An aspartate sits directly beside an arginine in the N-terminal loop of shikimate kinase from Burkholderia thailandensis, presenting opposite charges side by side. This enzyme is the target, and the binder is a nanobody. Every structure and binding effect here is a prediction model's presumably sensible guess, and none has been measured.

Target: MQARDPHVNVIFVGLMGAGKTTVGRAVARRLDRPFFDSDHEIEARTGARIPVIFELEGESGFRDREAQMIAELTQRENIVLATGGGAILRPENRKLLHERGLVVYLRANPHDLWLRTRKDKNRPLLQTDDPKAKLEALYEARDPLYRECAHFVIETGRPSVNGLVNMVLMQLEMAGIVAKPLQA

Starting nanobody: EVQLLESGGGEVQPGGSLRLSCAASGFTFSLSRMSWYRQAPGKQREWVSTINGNGRAYYAESVKGRFTISRDNAKNTLYLQMSSLRAEDTAVYYCAKTIFRASASMPGRQEYWGQGTLVTVKP

Structure prediction before any mutation:
Amino acid sequence: MQARDPHVNVIFVGLMGAGKTTVGRAVARRLDRPFFDSDHEIEARTGARIPVIFELEGESGFRDREAQMIAELTQRENIVLATGGGAILRPENRKLLHERGLVVYLRANPHDLWLRTRKDKNRPLLQTDDPKAKLEALYEARDPLYRECAHFVIETGRPSVNGLVNMVLMQLEMAGIVAKPLQA
Amino acid sequence: EVQLLESGGGEVQPGGSLRLSCAASGFTFSLSRMSWYRQAPGKQREWVSTINGNGRAYYAESVKGRFTISRDNAKNTLYLQMSSLRAEDTAVYYCAKTIFRASASMPGRQEYWGQGTLVTVKP
Repeated sequence: MQARDPHVNVIFVGLMGAGKTTVGRAVARRLDRPFFDSDHEIEARTGARIPVIFELEGESGFRDREAQMIAELTQRENIVLATGGGAILRPENRKLLHERGLVVYLRANPHDLWLRTRKDKNRPLLQTDDPKAKLEALYEARDPLYRECAHFVIETGRPSVNGLVNMVLMQLEMAGIVAKPLQA
Repeated sequence: EVQLLESGGGEVQPGGSLRLSCAASGFTFSLSRMSWYRQAPGKQREWVSTINGNGRAYYAESVKGRFTISRDNAKNTLYLQMSSLRAEDTAVYYCAKTIFRASASMPGRQEYWGQGTLVTVKP
């Protein structure tokens, strides 16, 4: 249908372990759109894993690269973008994400995030004496920023990946990004 | 709050050209995706073109290669240069800003519209 501009990016925000890459990749497949993960794109451009970037350039160096990558990716059209857990920390990133796409916050409580991430050794912020307490602190600090940036919030605790994908697609249909199947 | 005012419409012959303007206020124009839509008599409003804040542009297939969208962020003004005009381009043209609603009782997508400017391509 030509009633509305169909070239709207779909953007996922949320803490590590919330399912942004998994759900985002599945949504991209269902929409037949390119999928990008900003953290993976930073690694590809630099040739270095994120923990190495933190070690060599500090967090501020990584955040500079993250801001540049978000600005570049959001200038594209018809993409699905998964962002890193810290992507919303800078106000300029929140503005670009909010203005240049439909932003979905995949929200999970800290306990569920801990269960999903406790075996993941590639997350530098969780390599502490008490990773669950760290996740709780990150949630408290960042949840308001995710909600400020997002157009929709989807709770992730109960639905399967397919269930979450269907919930996202329903919101996209209501926003006029995806046509209803029955109207062929 | 959001205010959009289109101008530049008129009558032209087939194959002619026309430039539309839209003065915008009440929002951060330079960061916003801006669009043109049109509505022919008896038809639904349809999307014509969109430009993002940095100038990257997208077009409906029916106008691609004939219409050019542009913006002047210093003047808060959106433009549509139309060329090779055809009778089927006759419509009221609308400047638009799309808003995505954060959840609430009315979730979804809304366009703020100007009053429109009439373009008539003579048969």

Residues are numbered sequentially along each chain, without an antibody numbering scheme. Each step makes replacements in the reference, the best nanobody so far. The first reference is the starting design, which the model cannot place reliably on the target.

Step 1, Tyr58His + Glu111Tyr, is expected to hurt. It shrinks an aromatic ring in CDR2 and removes a negative charge from CDR3. Neither design has a dependable placement, so contacts cannot explain the loss, and the start remains the reference.

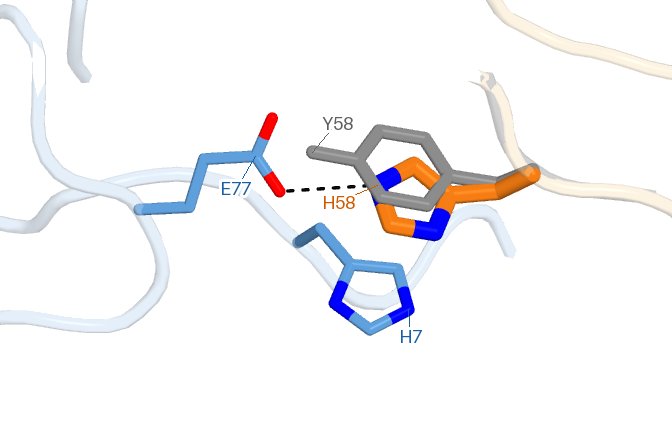
Tyr58His near target His7 and Glu77, with the old binder overlaid on the new pose, the old side chain gray, the new one orange and target residues blue. Throughout, dashed lines are the polar contacts of just the one model drawn; the text follows the consensus of the predictions, so the two can differ.

Step 2, Ser32Asn in CDR1, is predicted to bind slightly better and becomes the reference. The nanobody now takes a defined position, with Asn32 grazing target Glu99. An amide reaches farther than serine's hydroxyl and may suit this polar neighbour, though so faint a contact explains little.

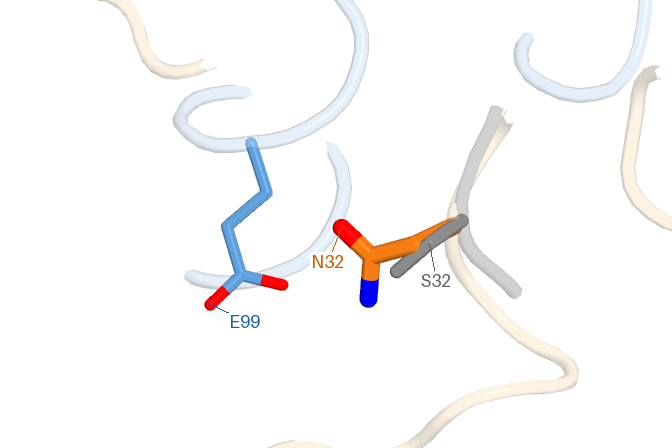
Ser32Asn beside target Glu99, with the old binder overlaid on the new pose.

With Arg33His + Gly53Gln in step 3, computed binding goes down, and the pair is dropped. In the reference, CDR1's Arg33 forms salt bridges with target Asp5 and Glu77, lies against target His7 and hydrogen-bonds to its backbone. Gly53 in CDR2 has no lasting partner. Histidine is shorter than arginine and mostly neutral, so lost charge pairing could explain why the variant has no settled position.

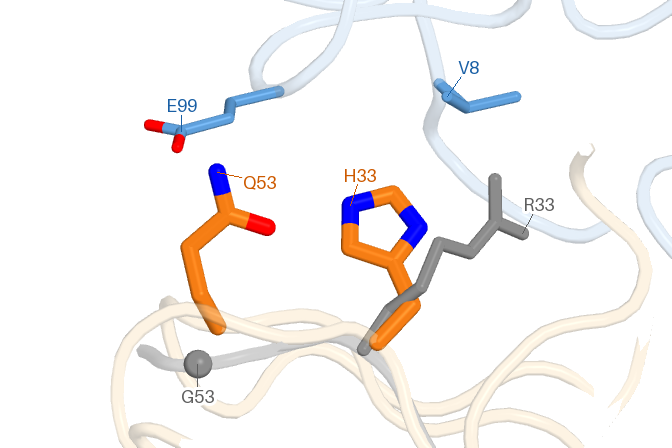
Arg33His + Gly53Gln with target Val8 and Glu99, the old binder superimposed on the new pose.

The predicted effect of step 4, Asn32Arg + Tyr58Lys, is negative, so the reference stays. Asn32 brushes target Glu99, while Tyr58 rests against target His7 and Glu77. Positive charges might seem to suit those glutamates, yet the placement becomes uncertain. Losing tyrosine's flat surface may matter, but either replacement could be responsible.

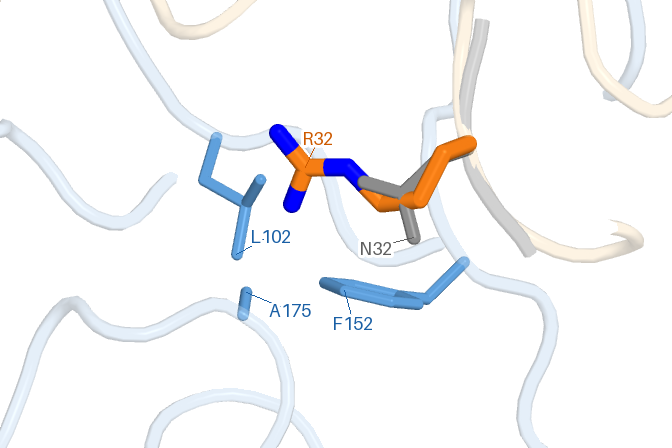
Asn32Arg with target Leu102, Phe152 and Ala175, the old binder overlaid on the new pose.

Step 5, Gly53Ser + Ala102Leu, leaves computed binding about level and is not kept. Gly53 has no regular contact to lose, and CDR3's Ala102 sits against target His151. The variant cannot be placed with confidence, so what the larger side chains touch is unclear.

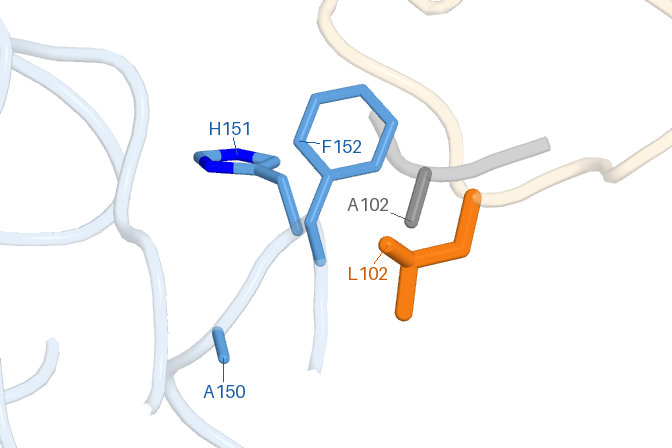
Ala102Leu with target Ala150, His151 and Phe152.

Arg109Tyr, step 6, is predicted to bind worse and is discarded. CDR3's Arg109 lies against target Arg4 and Val8, hydrogen-bonds to the backbone of target Asp5, and bonds to Arg4 through its own backbone. Tyrosine removes the close approach of two positive charges, but the defined pose disappears. Arginine's reach and hydrogen bonding apparently outweigh the repulsion.

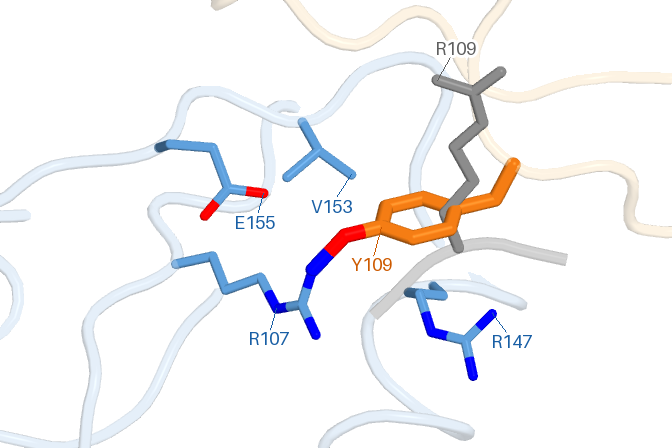
Arg109Tyr with target Arg107, Arg147, Val153 and Glu155, the old binder superimposed on the new pose.

Step 7, Arg33Pro + Tyr58His, is expected to hurt and is set aside. Both original side chains meet target His7 and Glu77, and Arg33 also pairs with target Asp5. Proline cannot form salt bridges and restricts the backbone, which may help explain why no reliable pose remains.

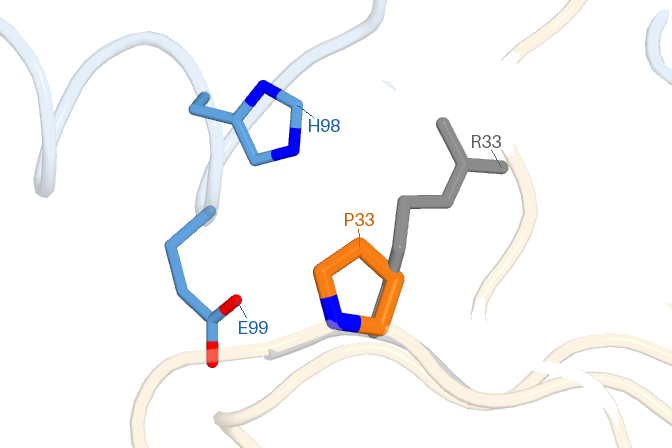
Arg33Pro with target His98 and Glu99, the old binder overlaid on the new pose.

Computed binding falls in step 8, Thr50Arg + Pro107Phe, leaving the reference unchanged. CDR2's Thr50 nestles against target Asp5 and hydrogen-bonds to it, while CDR3's Pro107 only skims target Ala175. The variant's position is unresolved. Arginine could complement the aspartate's charge but may be too large for the space threonine fills.

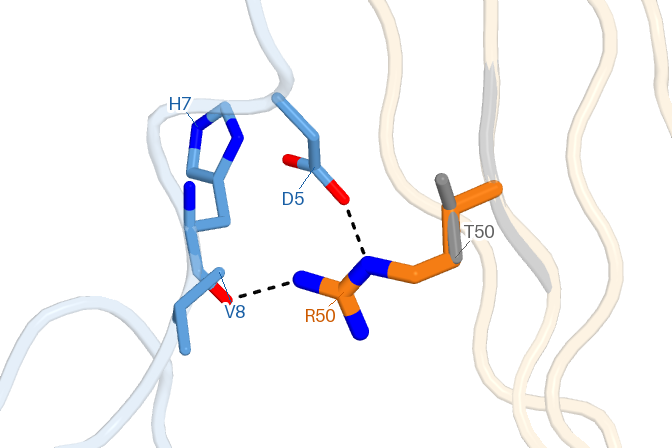
Thr50Arg with target Asp5, His7 and Val8, the old binder superimposed on the new pose.

Step 9, Leu31Ile + Arg33Pro, has a negative predicted effect, and the pair is rejected. CDR1's Leu31 touches target Leu96 and makes a backbone hydrogen bond to target Arg100. The variant finds no convincing position. Removing Arg33's salt bridges is chemically the harsher change, making it the likelier cause.

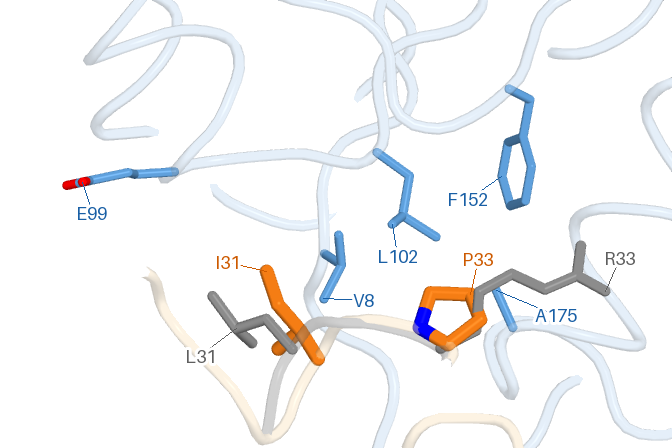
Leu31Ile + Arg33Pro with target Val8, Glu99, Leu102, Phe152 and Ala175, the old binder overlaid on the new pose.

In step 10, Thr28Glu + Ser35Lys is predicted to make little difference, and the reference holds. These CDR1 positions lightly touch target Lys95 and Asp5, respectively. Both new charges are complementary on paper, but there is no trustworthy pose to show salt bridges forming.

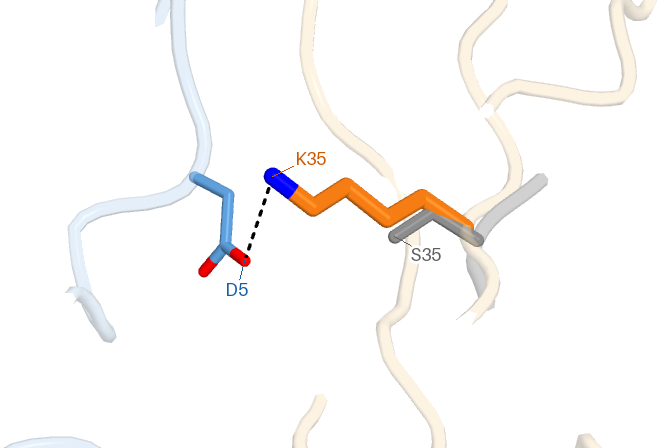
Ser35Lys beside target Asp5.

Step 11, Arg101Tyr + Gly108Leu in CDR3, is expected to help, and both replacements enter the reference. Tyr101 grazes target His151 just as arginine did. Where Gly108 merely brushed target Leu102 and Ala175, leucine presses against both, plus target His151 and Phe152. Elsewhere, binder Arg109 gains a hydrogen bond to Ala175's backbone, and binder Arg33 stops leaning on target His7. Covering a largely nonpolar patch plausibly drives the gain, though neither replacement is tested alone.

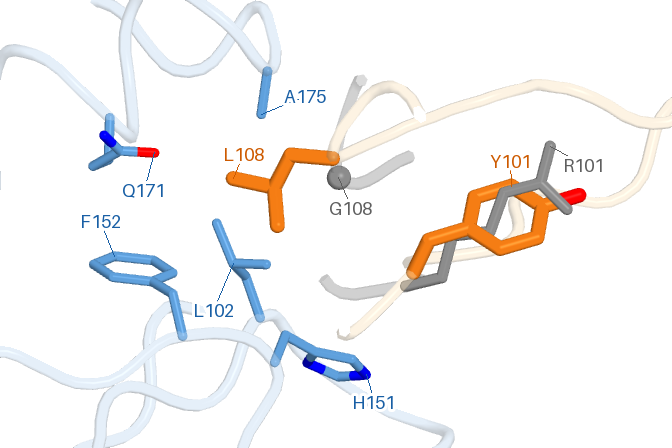
Arg101Tyr + Gly108Leu with target Leu102, His151, Phe152, Gln171 and Ala175.

Computed binding goes up with Leu31Ile + Pro107Val in step 12, giving a new reference. Leu31 by now offers only its backbone bond to target Arg100; isoleucine keeps that and settles against target Lys95, Leu96 and Glu99. Pro107 has no consistent contact, whereas valine meets target Leu102 and Phe152 and bonds through its backbone to target Gln171. Both branched side chains seem to fit well, and the credit cannot be divided.

The surroundings shift too. Binder Lys97 gains a salt bridge with target Glu99, and binder Arg33 again leans on target His7. Binder Asn52 lets go of target Glu77, and binder Leu108 of target Leu102 and His151.

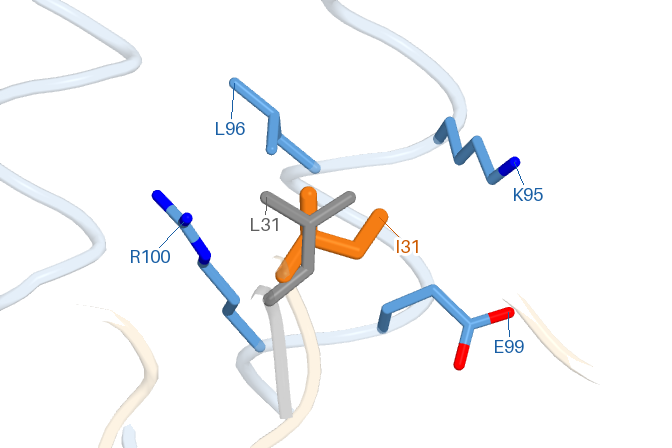
Leu31Ile with target Lys95, Leu96, Glu99 and Arg100.

Step 13, Thr28Glu + Thr50Lys, is predicted to bind worse and is not carried forward. Glu28 turns a hydrogen bond with target Lys95 into a salt bridge. Lys50 trades threonine's hydrogen bond to target Asp5 for salt bridges with Asp5 and target Glu77. The binder also gains contacts with target Met1, Gln2 and His151. However, framework Trp47 loses its fit against target Arg4 and Asp5, as does binder Arg33 against target His7. The added charge pairs apparently do not repay the disturbed packing.

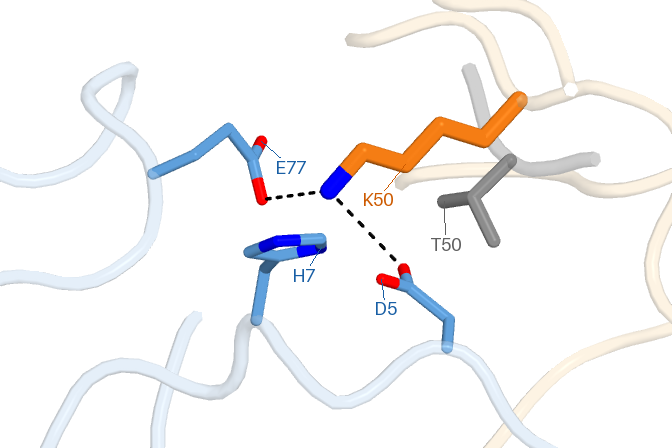
Thr50Lys with target Asp5, His7 and Glu77.

For step 14, Arg109Val, the predicted effect is negative, so arginine stays. Valine still touches target Arg4 and Ala175, adds target Ile177 and removes the repulsion, but the hydrogen bonds to target Arg4 and Asp5 vanish. New ones form elsewhere, from binder Asn32 to target Glu99 and from binder Phe100 and Ala102 to target His151. Together with the tyrosine result, this suggests that arginine's hold on the N-terminal loop is hard to replace.

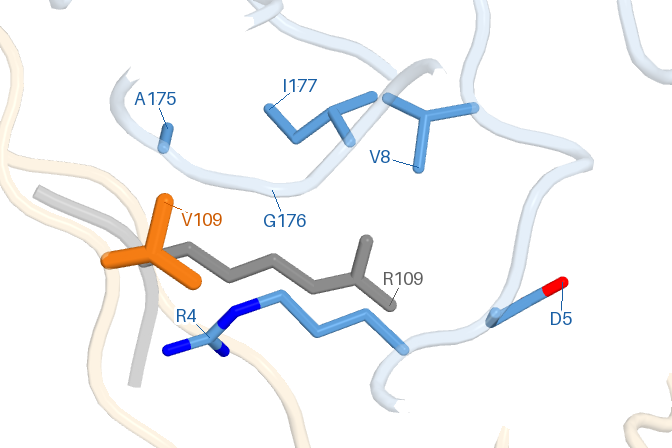
Arg109Val with target Arg4, Asp5, Val8, Ala175, Gly176 and Ile177.

Step 15, Lys97Ile in CDR3, is expected to hurt badly and is dropped. Isoleucine cannot reproduce lysine's salt bridge with target Glu99, and the nanobody loses its defined position. As the only replacement, it points to that charge pair as an important anchor.

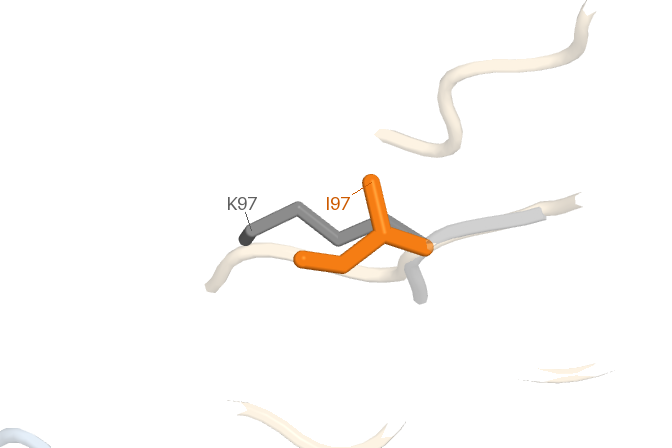
Lys97Ile, with the old binder overlaid on the new pose and no target residue near enough to draw.

With Ile31Glu + Tyr58Arg, step 16, computed binding drops sharply, and the reference stands. The pair removes Ile31 from target Lys95, Leu96 and Glu99, and Tyr58 from target His7 and Glu77, leaving no secure placement. Glutamate may sit poorly beside a leucine and another acid, while arginine lacks tyrosine's ring. Their separate costs are unknown.

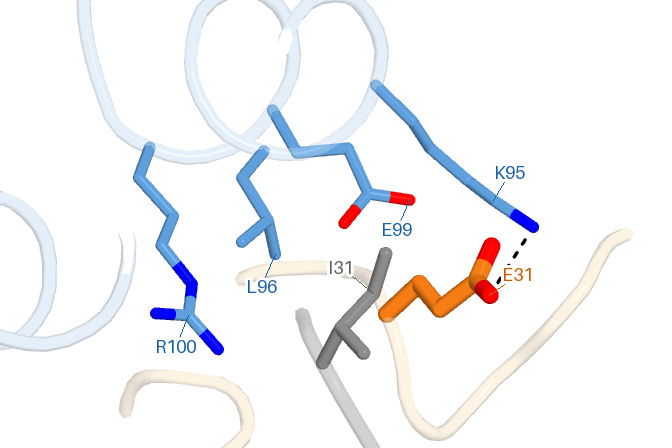
Ile31Glu with target Lys95, Leu96, Glu99 and Arg100.

Step 17, Asn32Ser + Arg109Pro, is predicted to bind far worse and is discarded. Asn32 now rests against target Glu99, which serine may struggle to reach. Proline lacks both a backbone NH and the long side chain that Arg109 brings to target Arg4 and Asp5. Either change could contribute to the loss of a reliable pose.

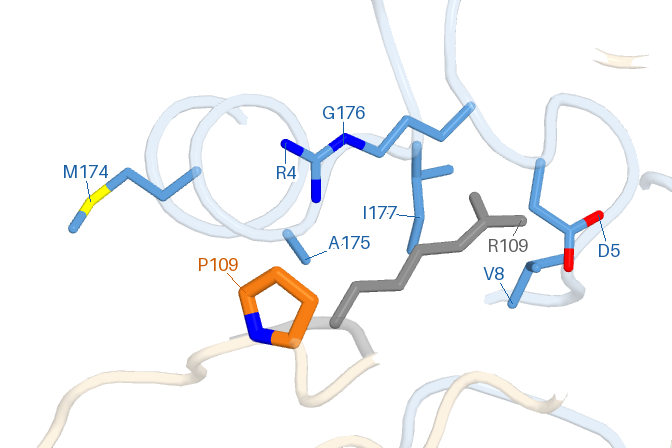
Arg109Pro with target Arg4, Asp5, Val8, Met174, Ala175, Gly176 and Ile177.

The best design comes from step 12 and carries Leu31Ile + Ser32Asn + Arg101Tyr + Pro107Val + Gly108Leu. It is predicted to bind far better than the start, with moderate confidence in its interface.

Final nanobody: EVQLLESGGGEVQPGGSLRLSCAASGFTFSINRMSWYRQAPGKQREWVSTINGNGRAYYAESVKGRFTISRDNAKNTLYLQMSSLRAEDTAVYYCAKTIFYASASMVLRQEYWGQGTLVTVKP

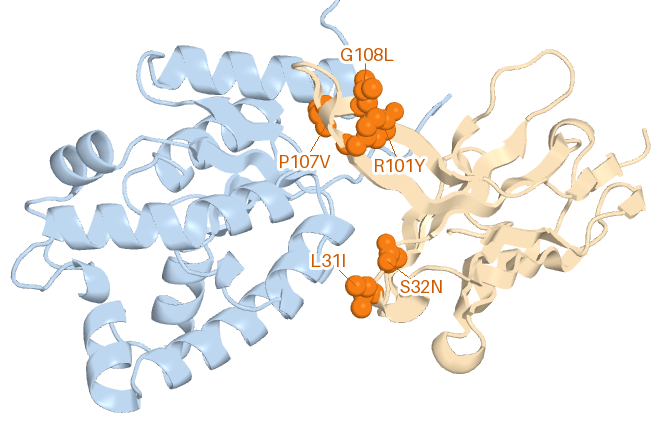
The final complex, with the target pale blue, the binder pale orange and side chains that differ from the start as orange spheres.

The predictions favor a binder that surrounds target Asp5 and its loop with a positive Arg33, a small polar Thr50, a hydrogen-bonding Arg109, and the framework aromatics Tyr37 and Trp47. Nearby, binder Tyr58 covers target His7 and Glu77. The target helix around Glu99 suits a branched nonpolar side chain at binder position 31, asparagine at 32 and especially lysine at 97. The patch around target Leu102 and Phe152 suits nonpolar CDR3 residues such as Phe100 and Val107. Binder Tyr101 and Leu108 arrive with a predicted gain but are not among the final interface's main contacts.

The predictions disfavor giving up Lys97 or Arg109. On the less direct evidence of paired replacements, they also disfavor replacing Arg33 or Tyr58, placing an acid at 31, or putting a long positive side chain at 50. An extra salt bridge appears to be a poor trade when it costs existing packing.